Engineer: The target is a polysaccharide deacetylase from Acidobacteriaceae.

Target sequence: MRCWAVVLLGFICLGAASGQQMAITFDDLPAHGSLPPHETRLQVAESILKTLEAEKMPPVYGFINAVGVSSTPKEEVVLKAWRAAGQPLGNHTWSHPSLEAVSAGAFEQEIAKNEPMLKKYMDGQDWHWFRYPFLYEGETLEKRRAVRGWLAGHGYRIAEVNMDFGDYLWNDPYARCSAKGDKAAITRLHDSYLATADEYVGVFRKASAMVYGRDVKYILLMHIGAFDARMLPELLALYRARGFSFISLEEAEKDPAYADDPDIGVRGGGAQVELMMAKKKLRFPANHKPDKELEKMCR

Starting minibinder: MTKKERELEDDVQKLQAELIDELYNLRENGADKKSLKKALEKYKKKLKEIFKKNGVDDKGEFNYYYWMLKQAVNEHVYYMK

Backbone model:
């Protein structure tokens, strides 16, 4: 209450609250999730890219799986569009395996196999950012250390995540509801997407405070999905309304928090702050995703 | 995109939607992870039928769409944590 009265008088309190920073990233280029009728993978990518340009966003990394695009030129159009818009690419393995399902050596070969496509499209610019599929960094300490050692030895930095509301959960329901022409259901998808994103602002800020006593520079995990493309303008507006300004991945990764290696093996992975909390035996804040409701929609 | 390419993509999108629906029903009925992975083999055969129906004989394109079906299975296995 006192801050609001001082806001009318120009009190500095609001300026401090608007100081938190976020990088935006997209996983699974060229394709994630189901498509609504009559949409293409290129249209999804172009919608995202148009929003990024209109919002004057700093560079946004797209993390690629090259398994499909190496053999069919039509799927390369998404990567071409991303690069033509000036957006950078990073490594997400060749085929998106779970590190829990393969050896460290096989996983490292998946990373290396993805590199020719990155070299082709990044054309001399640095592409040595890596995002783990599923955020799984190894269920054993031995696996974790092996893959991290390989990454460091090959010039990679890890693109950590410290903002994740499970955006991917909306893409299949959106495709189903669109196919049925159910506008009321699409409105419910819209509202729950934004409400969940907003809840997870609170969840991750609380987690950041518990581990670091401050806001870290946040890194948002998104996927290249049709509903993500539809919602991106309002999602960015929501984050701005919550006091975020946008930065590049490189700028976010300068935060000292990202120099911390929890150095633990955990099944299921997680955001960087989640792993730090697991190491410190701190309980991650209460949170809720409407996953059951979303899965039932428009069936 | 040619008419033929569009028809192939439409058929594959429908097949993917069918797989996702089957994976959801399997999880709701208490199926194990092995059952979800086994569904993938049924849908690989259906994908071959779609390629034959559309007159497409491109191994790279088949492997790409098959990988997309595998990704759907892996995501639903992930949901079973």
């Amino acid at each position: 209450m006192r801050c609001w009265a001082v806001v009318l008088l120009g009190f500095i309190c609001l300026g401090a609250a608007s100081g938190q920073q976020m990088a935006i990233t997209f996983d699974d280029l060229p394709a994630h999730g189901s498509l609504p009728p009559h949409e293409t993978r290129l249209q999804v990518a172009e919608s995202i890219l148009k929003t990024l340009e209109a919002e004057k966003m700093p560079p946004v990394y797209g993390f690629i799986n090259a398994v499909g695009v190496s053999s069919t030129p039509k799927e390369e159009v998404v990567l071409k569009a991303w690069r033509a818009a000036g957006q950078p690419l990073g490594n997400h393995t060749w085929s998106h395996p779970s590190l829990e399902a393969v050896s460290a050596g096989a996983f490292e070969q998946e990373i290396a196999k993805n590199e020719p496509m990155l070299k082709k499209y990044m054309d001399g610019q640095d592409w040595h950012w890596f995002r783990y599929p599923f955020l799984y960094e190894g269920e054993t300490l031995e696996k974790r250390r092996a893959v991290r050692g390989w990454l460091a030895g090959h010039g990679y930095r890890i693109a950590e995540v410290n903002m994740d509301f499970g955006d991917y959960l909306w893409n299949d329901p959106y495709a189903r509801c669109s196919a049925k022409g159910d506008k009321a259901a699409i409105t419910r998808l819209h509202d729950s997407y934004l409400a969940t994103a907003d809840e997870y602002v609170g969840v991750f800020r609380k987690a950041s405070a518990m581990v670091y006593g401050r806001d870290v520079k946040y890194i948002l995990l998104m996927h290249i999905g049709a509903f993500d493309a539809r919602m991106l303008p309002e999602l960015l507006a929501l984050y701005r309304a919550r006091g975020f300004s946008f930065i590049s991945l490189e700028e976010a990764e300068k935060d000292p928090a990202y120099a911390d290696d929890p150095d633990i093996g955990v099944r299921g992975g997680g955001a960087q702050v989640e792993l730090m909390m697991a190491k410190k035996k701190l309980r991650f804040p209460a949170n809720h995703k409407p996953d059951k409701e979303l899965e039932k929609m428009c069936r | 995109m040619t008419k033929k390419e569009r028809e192939l993509e439409d058929d594959v999108q429908k097949l993917q939607a069918e797989l996702i629906d089957e994976l959801y029903n399997l999880r709701e009925n208490g199926a194990d992870k092995k059952s979800l992975k086994k569904a993938l083999e049924k849908y690989k055969k259906k994908l071959k039928e779609i390629f034959k129906k559309n007159g497409v004989d491109d191994k790279g394109e088949f492997n790409y769409y098959y990988w997309m079906l595998k990704q759907a299975v892996n995501e639903h296995v992930y949901y079973m944590k």

Analyst: All structures and binding effects here are computed predictions rather than laboratory measurements.

Engineer: What happens with the binder replacements Q13F and R27K?

Analyst: Predicted binding is much weaker than for the starting design, which remains our template. Both sit in helix 1, where Q13 grazes target L35 and R27 forms a salt bridge with target E295. The mutant has no reliable bound model, so the loss cannot be traced to either replacement.

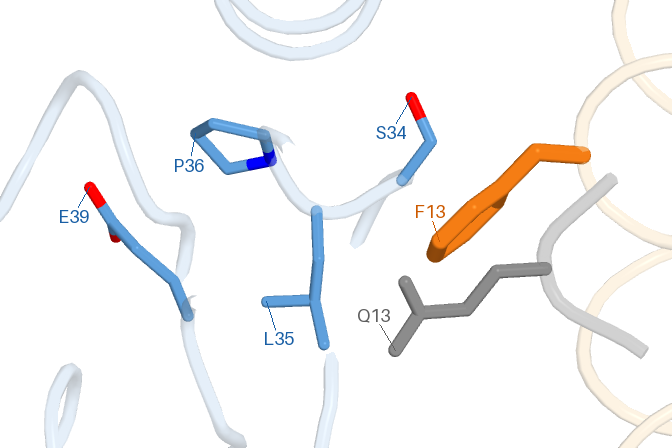
Binder Q13F with target S34, L35, P36 and E39, showing the old side chain in gray, the new in orange and target residues in blue. Here and below, any dashes link polar atoms that lie close in one sampled model; the text goes by what most predictions agree on, which may be fewer bonds.

Engineer: What about M68E, in helix 3?

Analyst: This mutant is predicted to bind better and becomes the template. Methionine only brushes target R41, whereas glutamate forms a salt bridge with it. That charge pairing probably explains the gain, even though a few contacts disappear elsewhere, including the bridge from binder E61 to target K74.

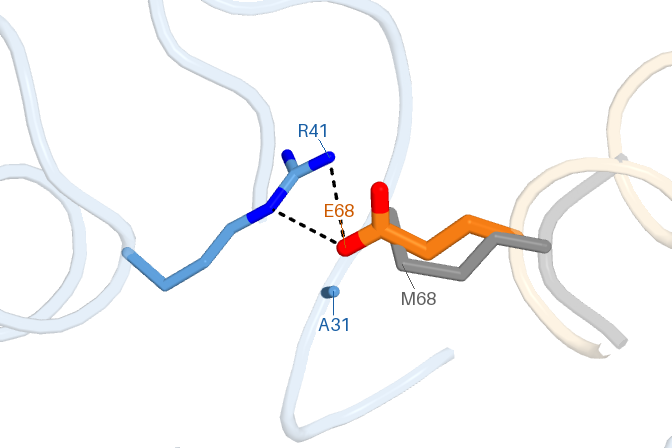
Binder M68E with target A31 and R41.

Engineer: How do E61D and N74F fare in the same helix?

Analyst: The modelled interaction gets far weaker, so the template stays. Binder E61 rests against target K74, and binder N74 lightly touches target H96 and F134. Aspartate shortens the reach and phenylalanine adds bulk, but the mutant cannot be placed with confidence, leaving the cause open.

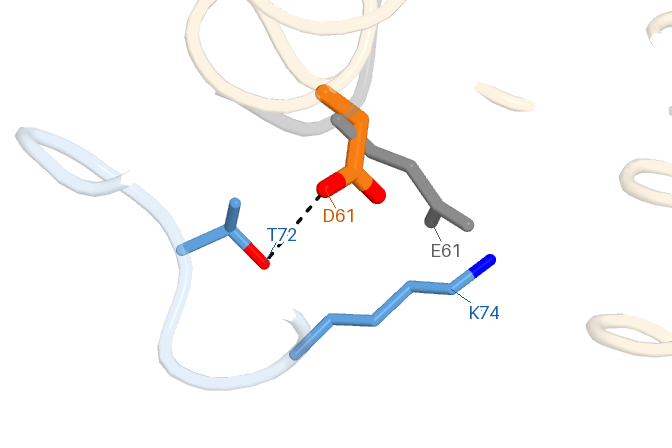
Binder E61D with target T72 and K74.

Engineer: And I20D with D21N, in helix 1?

Analyst: Predicted binding is about the same, and neither is kept. Binder I20 skims target S34, D172 and R299. Aspartate there forms salt bridges with target R176 and R299, but lies near the negative D172. Meanwhile, binder position 21 trades its salt bridge with R299 for a hydrogen bond. The gains and costs may cancel.

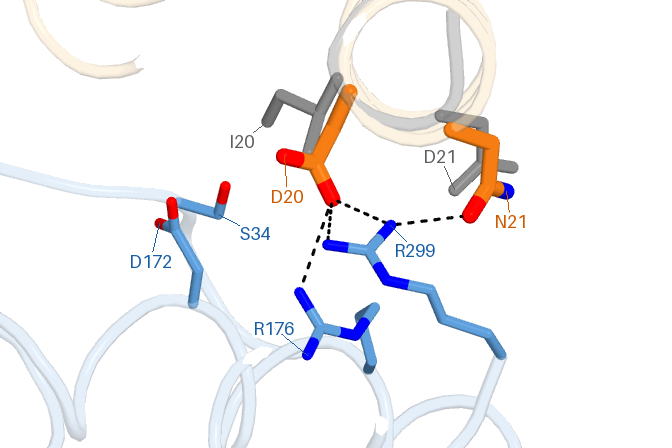
Binder I20D and D21N with target S34, D172, R176 and R299.

Engineer: What does R27E do alongside E68M?

Analyst: The mutant underperforms the template by a wide margin in silico and is dropped. It gives no dependable bound structure, but both replacements remove a charge the template uses: binder R27 pairs with target E295, and binder E68 with target R41. Losing those pairings is a plausible cause.

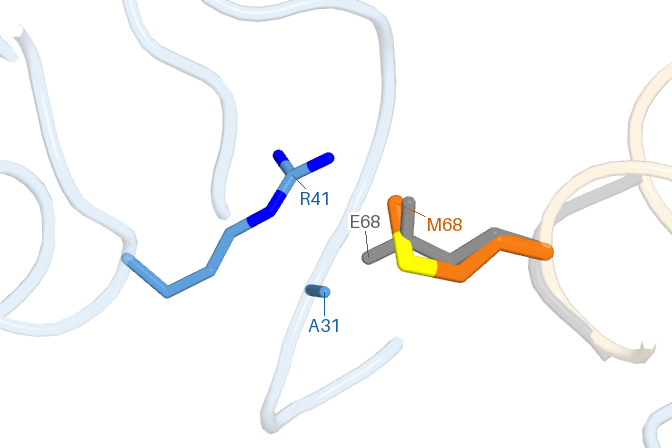
Binder E68M with target A31 and R41.

Engineer: How about I20K with Y78F?

Analyst: Predicted binding is stronger, and both enter the template. In place of isoleucine's faint contacts, binder K20 makes a hydrogen bond to target S34 and a salt bridge with target D172. In helix 3, binder F78 lies against target F134, Y136 and Y168 as tyrosine does, so the hydroxyl looks dispensable. Lysine's new contacts offer an explanation, though neither replacement is tested alone.

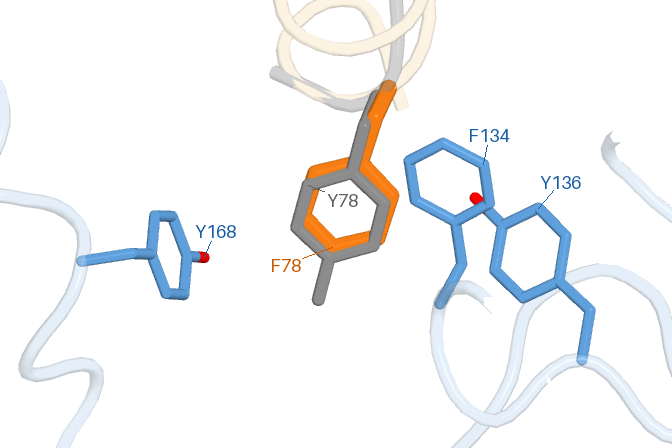
Binder Y78F with target F134, Y136 and Y168.

Engineer: What comes of Y64A and E75I, in helix 3?

Analyst: That mutant is predicted to bind worse, so the template holds. The ring of binder Y64 covers target G68 and E75, while alanine just reaches target T72. Isoleucine at binder position 75 removes a negative charge near target D172 but finds no lasting contact. Binder E68 also ends up near the like-charged target E75. Lost ring packing may outweigh any relief from repulsion.

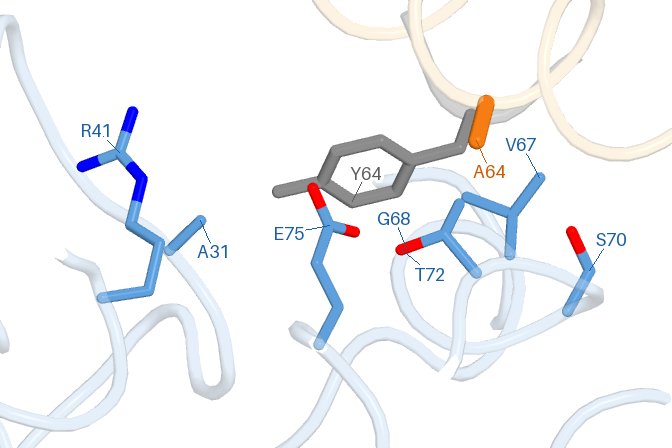
Binder Y64A with target residues including G68, T72 and E75.

Engineer: Suppose the binder takes K20S and D21S?

Analyst: Predicted binding is much weaker, and both are discarded. Binder S20 makes a hydrogen bond to target R299 but gives up lysine's contacts with target S34 and D172. Binder S21 hardly meets R299, where aspartate makes a salt bridge. Short, neutral side chains seem unable to stand in for this charged pair.

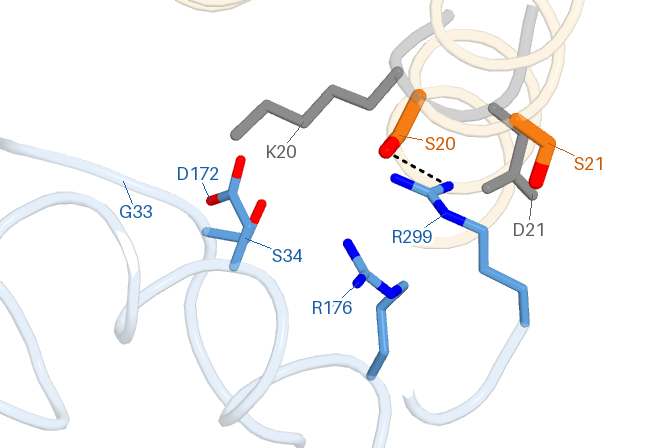
Binder K20S and D21S with target G33, S34, D172, R176 and R299.

Engineer: What about R27H alone?

Analyst: The modelled interaction gets weaker, so arginine stays. Its salt bridge with target E295 disappears, and histidine keeps no consistent contact with the target. Being shorter and mostly uncharged, histidine probably lacks both the reach and the attraction this position needs.

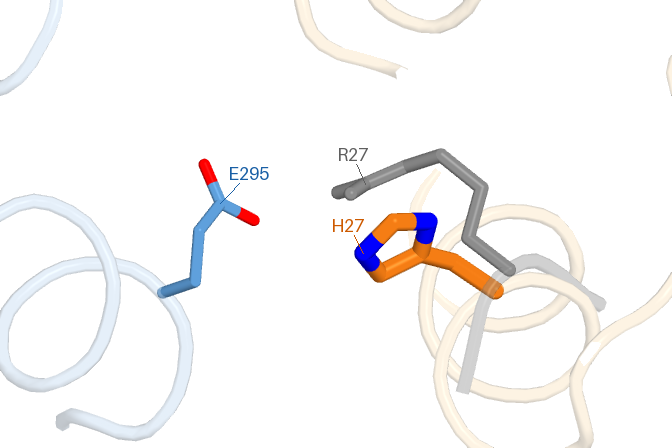
Binder R27H with target E295.

Engineer: And E75F on the binder?

Analyst: Predicted binding is essentially unchanged, and the template keeps glutamate. The replacement removes a like charge near target D172, but the ring finds no stable partner. That suggests the repulsion costs little, and points toward Y64A as the likelier source of the loss seen with Y64A and E75I.

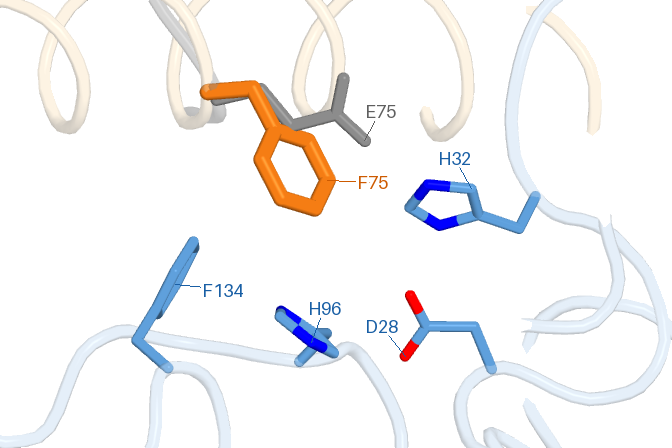
Binder E75F with target D28, H32, H96 and F134.

Engineer: How do W67V and Q71L do, in helix 3?

Analyst: The mutant roughly matches the template in silico and is not adopted. Binder W67 lies against target N65, V67 and S95 and makes a hydrogen bond to the S95 backbone; valine retains only the contact with target V67. Binder Q71 makes a hydrogen bond to target H96, whereas leucine merely grazes S95 and H96. A new hydrogen bond and packing between binder N63 and target S71 may compensate, but the contacts do not fully explain the tolerance.

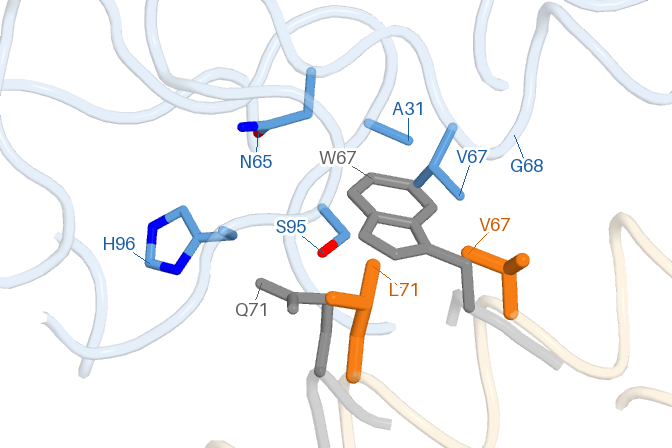
Binder W67V and Q71L with target residues including N65, V67, S95 and H96.

Engineer: What happens with D21N and Y79T?

Analyst: This pair is predicted to bind worse, leaving the template as it is. Binder position 21 again exchanges its salt bridge with target R299 for a hydrogen bond. In helix 3, binder Y79 rests on target Y168, while threonine only brushes target Y136. Binder F78 shifts its contacts, and binder R27 loses its bridge to target E295. D21N is tolerated beside D20, but that aspartate supplies its own bridge to R299, so either replacement could matter here.

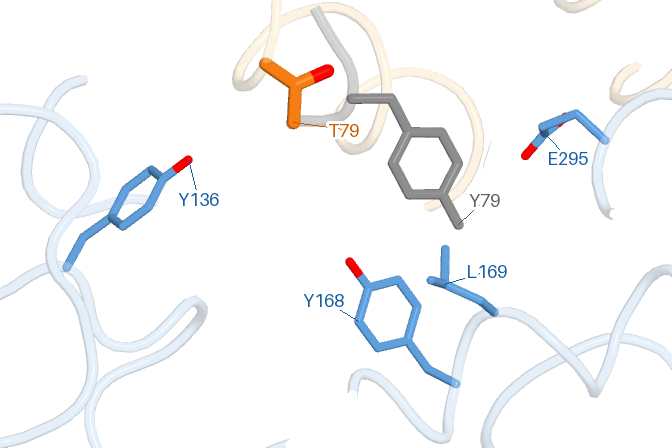
Binder Y79T with target Y136, Y168, L169 and E295.

Engineer: And E9F with Y79R?

Analyst: The modelled interaction gets stronger, making this mutant the template. In helix 1, binder E9 scarcely contacts target K74, whereas phenylalanine settles against the hydrophobic target L35. Binder R79 trades tyrosine's contact with target Y168 for a salt bridge with target E295, which also pairs with binder R27. The nonpolar contact, the charge pairing or both could account for the gain.

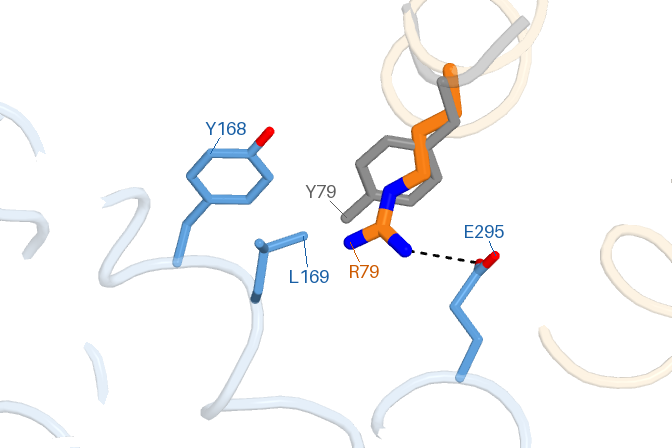
Binder Y79R with target Y168, L169 and E295.

Engineer: What do F9L and F78H give?

Analyst: Predicted binding is weaker, and neither carries forward. The smaller leucine at binder position 9 loses the contact with target L35. Binder H78 still lies against target F134 and Y136 and adds a hydrogen bond to Y136, though its more polar ring may suit that aromatic patch less well. The two effects cannot be separated.

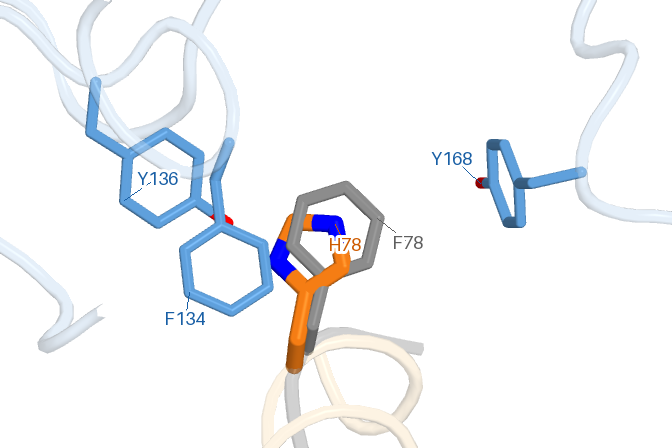
Binder F78H with target F134, Y136 and Y168.

Engineer: Which design is best overall?

Analyst: The one carrying E9F, I20K, M68E, Y78F and Y79R, which is predicted to bind far better than the start.

Final sequence: MTKKERELFDDVQKLQAELKDELYNLRENGADKKSLKKALEKYKKKLKEIFKKNGVDDKGEFNYYYWELKQAVNEHVFRMK

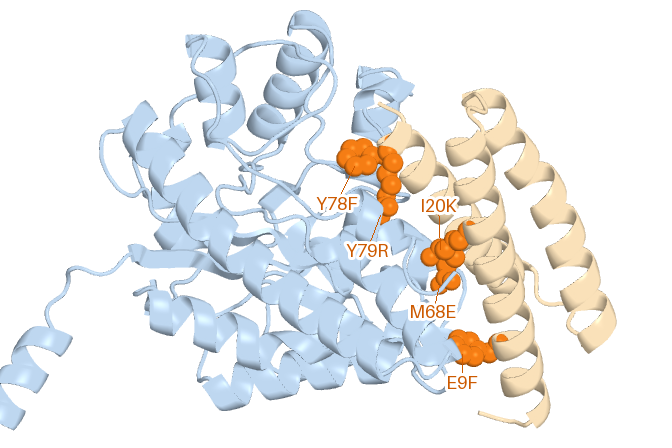
The final complex, with the target in pale blue, the binder in pale orange and side chains that differ from the start as orange spheres.

Engineer: What does this target want from a binder?

Analyst: The predictions favor complementary charges with enough reach. The clearest cases, each backed by a single replacement, are binder R27 facing target E295 and binder E68 facing target R41. Paired replacements also support binder K20 at target D172, binder D21 at target R299, and binder R79 at target E295.

They also favor aromatic packing, again on paired evidence: binder F9 on target L35, binder Y64 over target G68, T72 and E75, and binder F78 against target F134 and Y136. Binder positions 67, 71 and 75 look more forgiving, though the hydrophobic replacements tried there bring no predicted gain. The changes to avoid are those that strip or reverse the matched charges, or swap those aromatic rings for smaller side chains.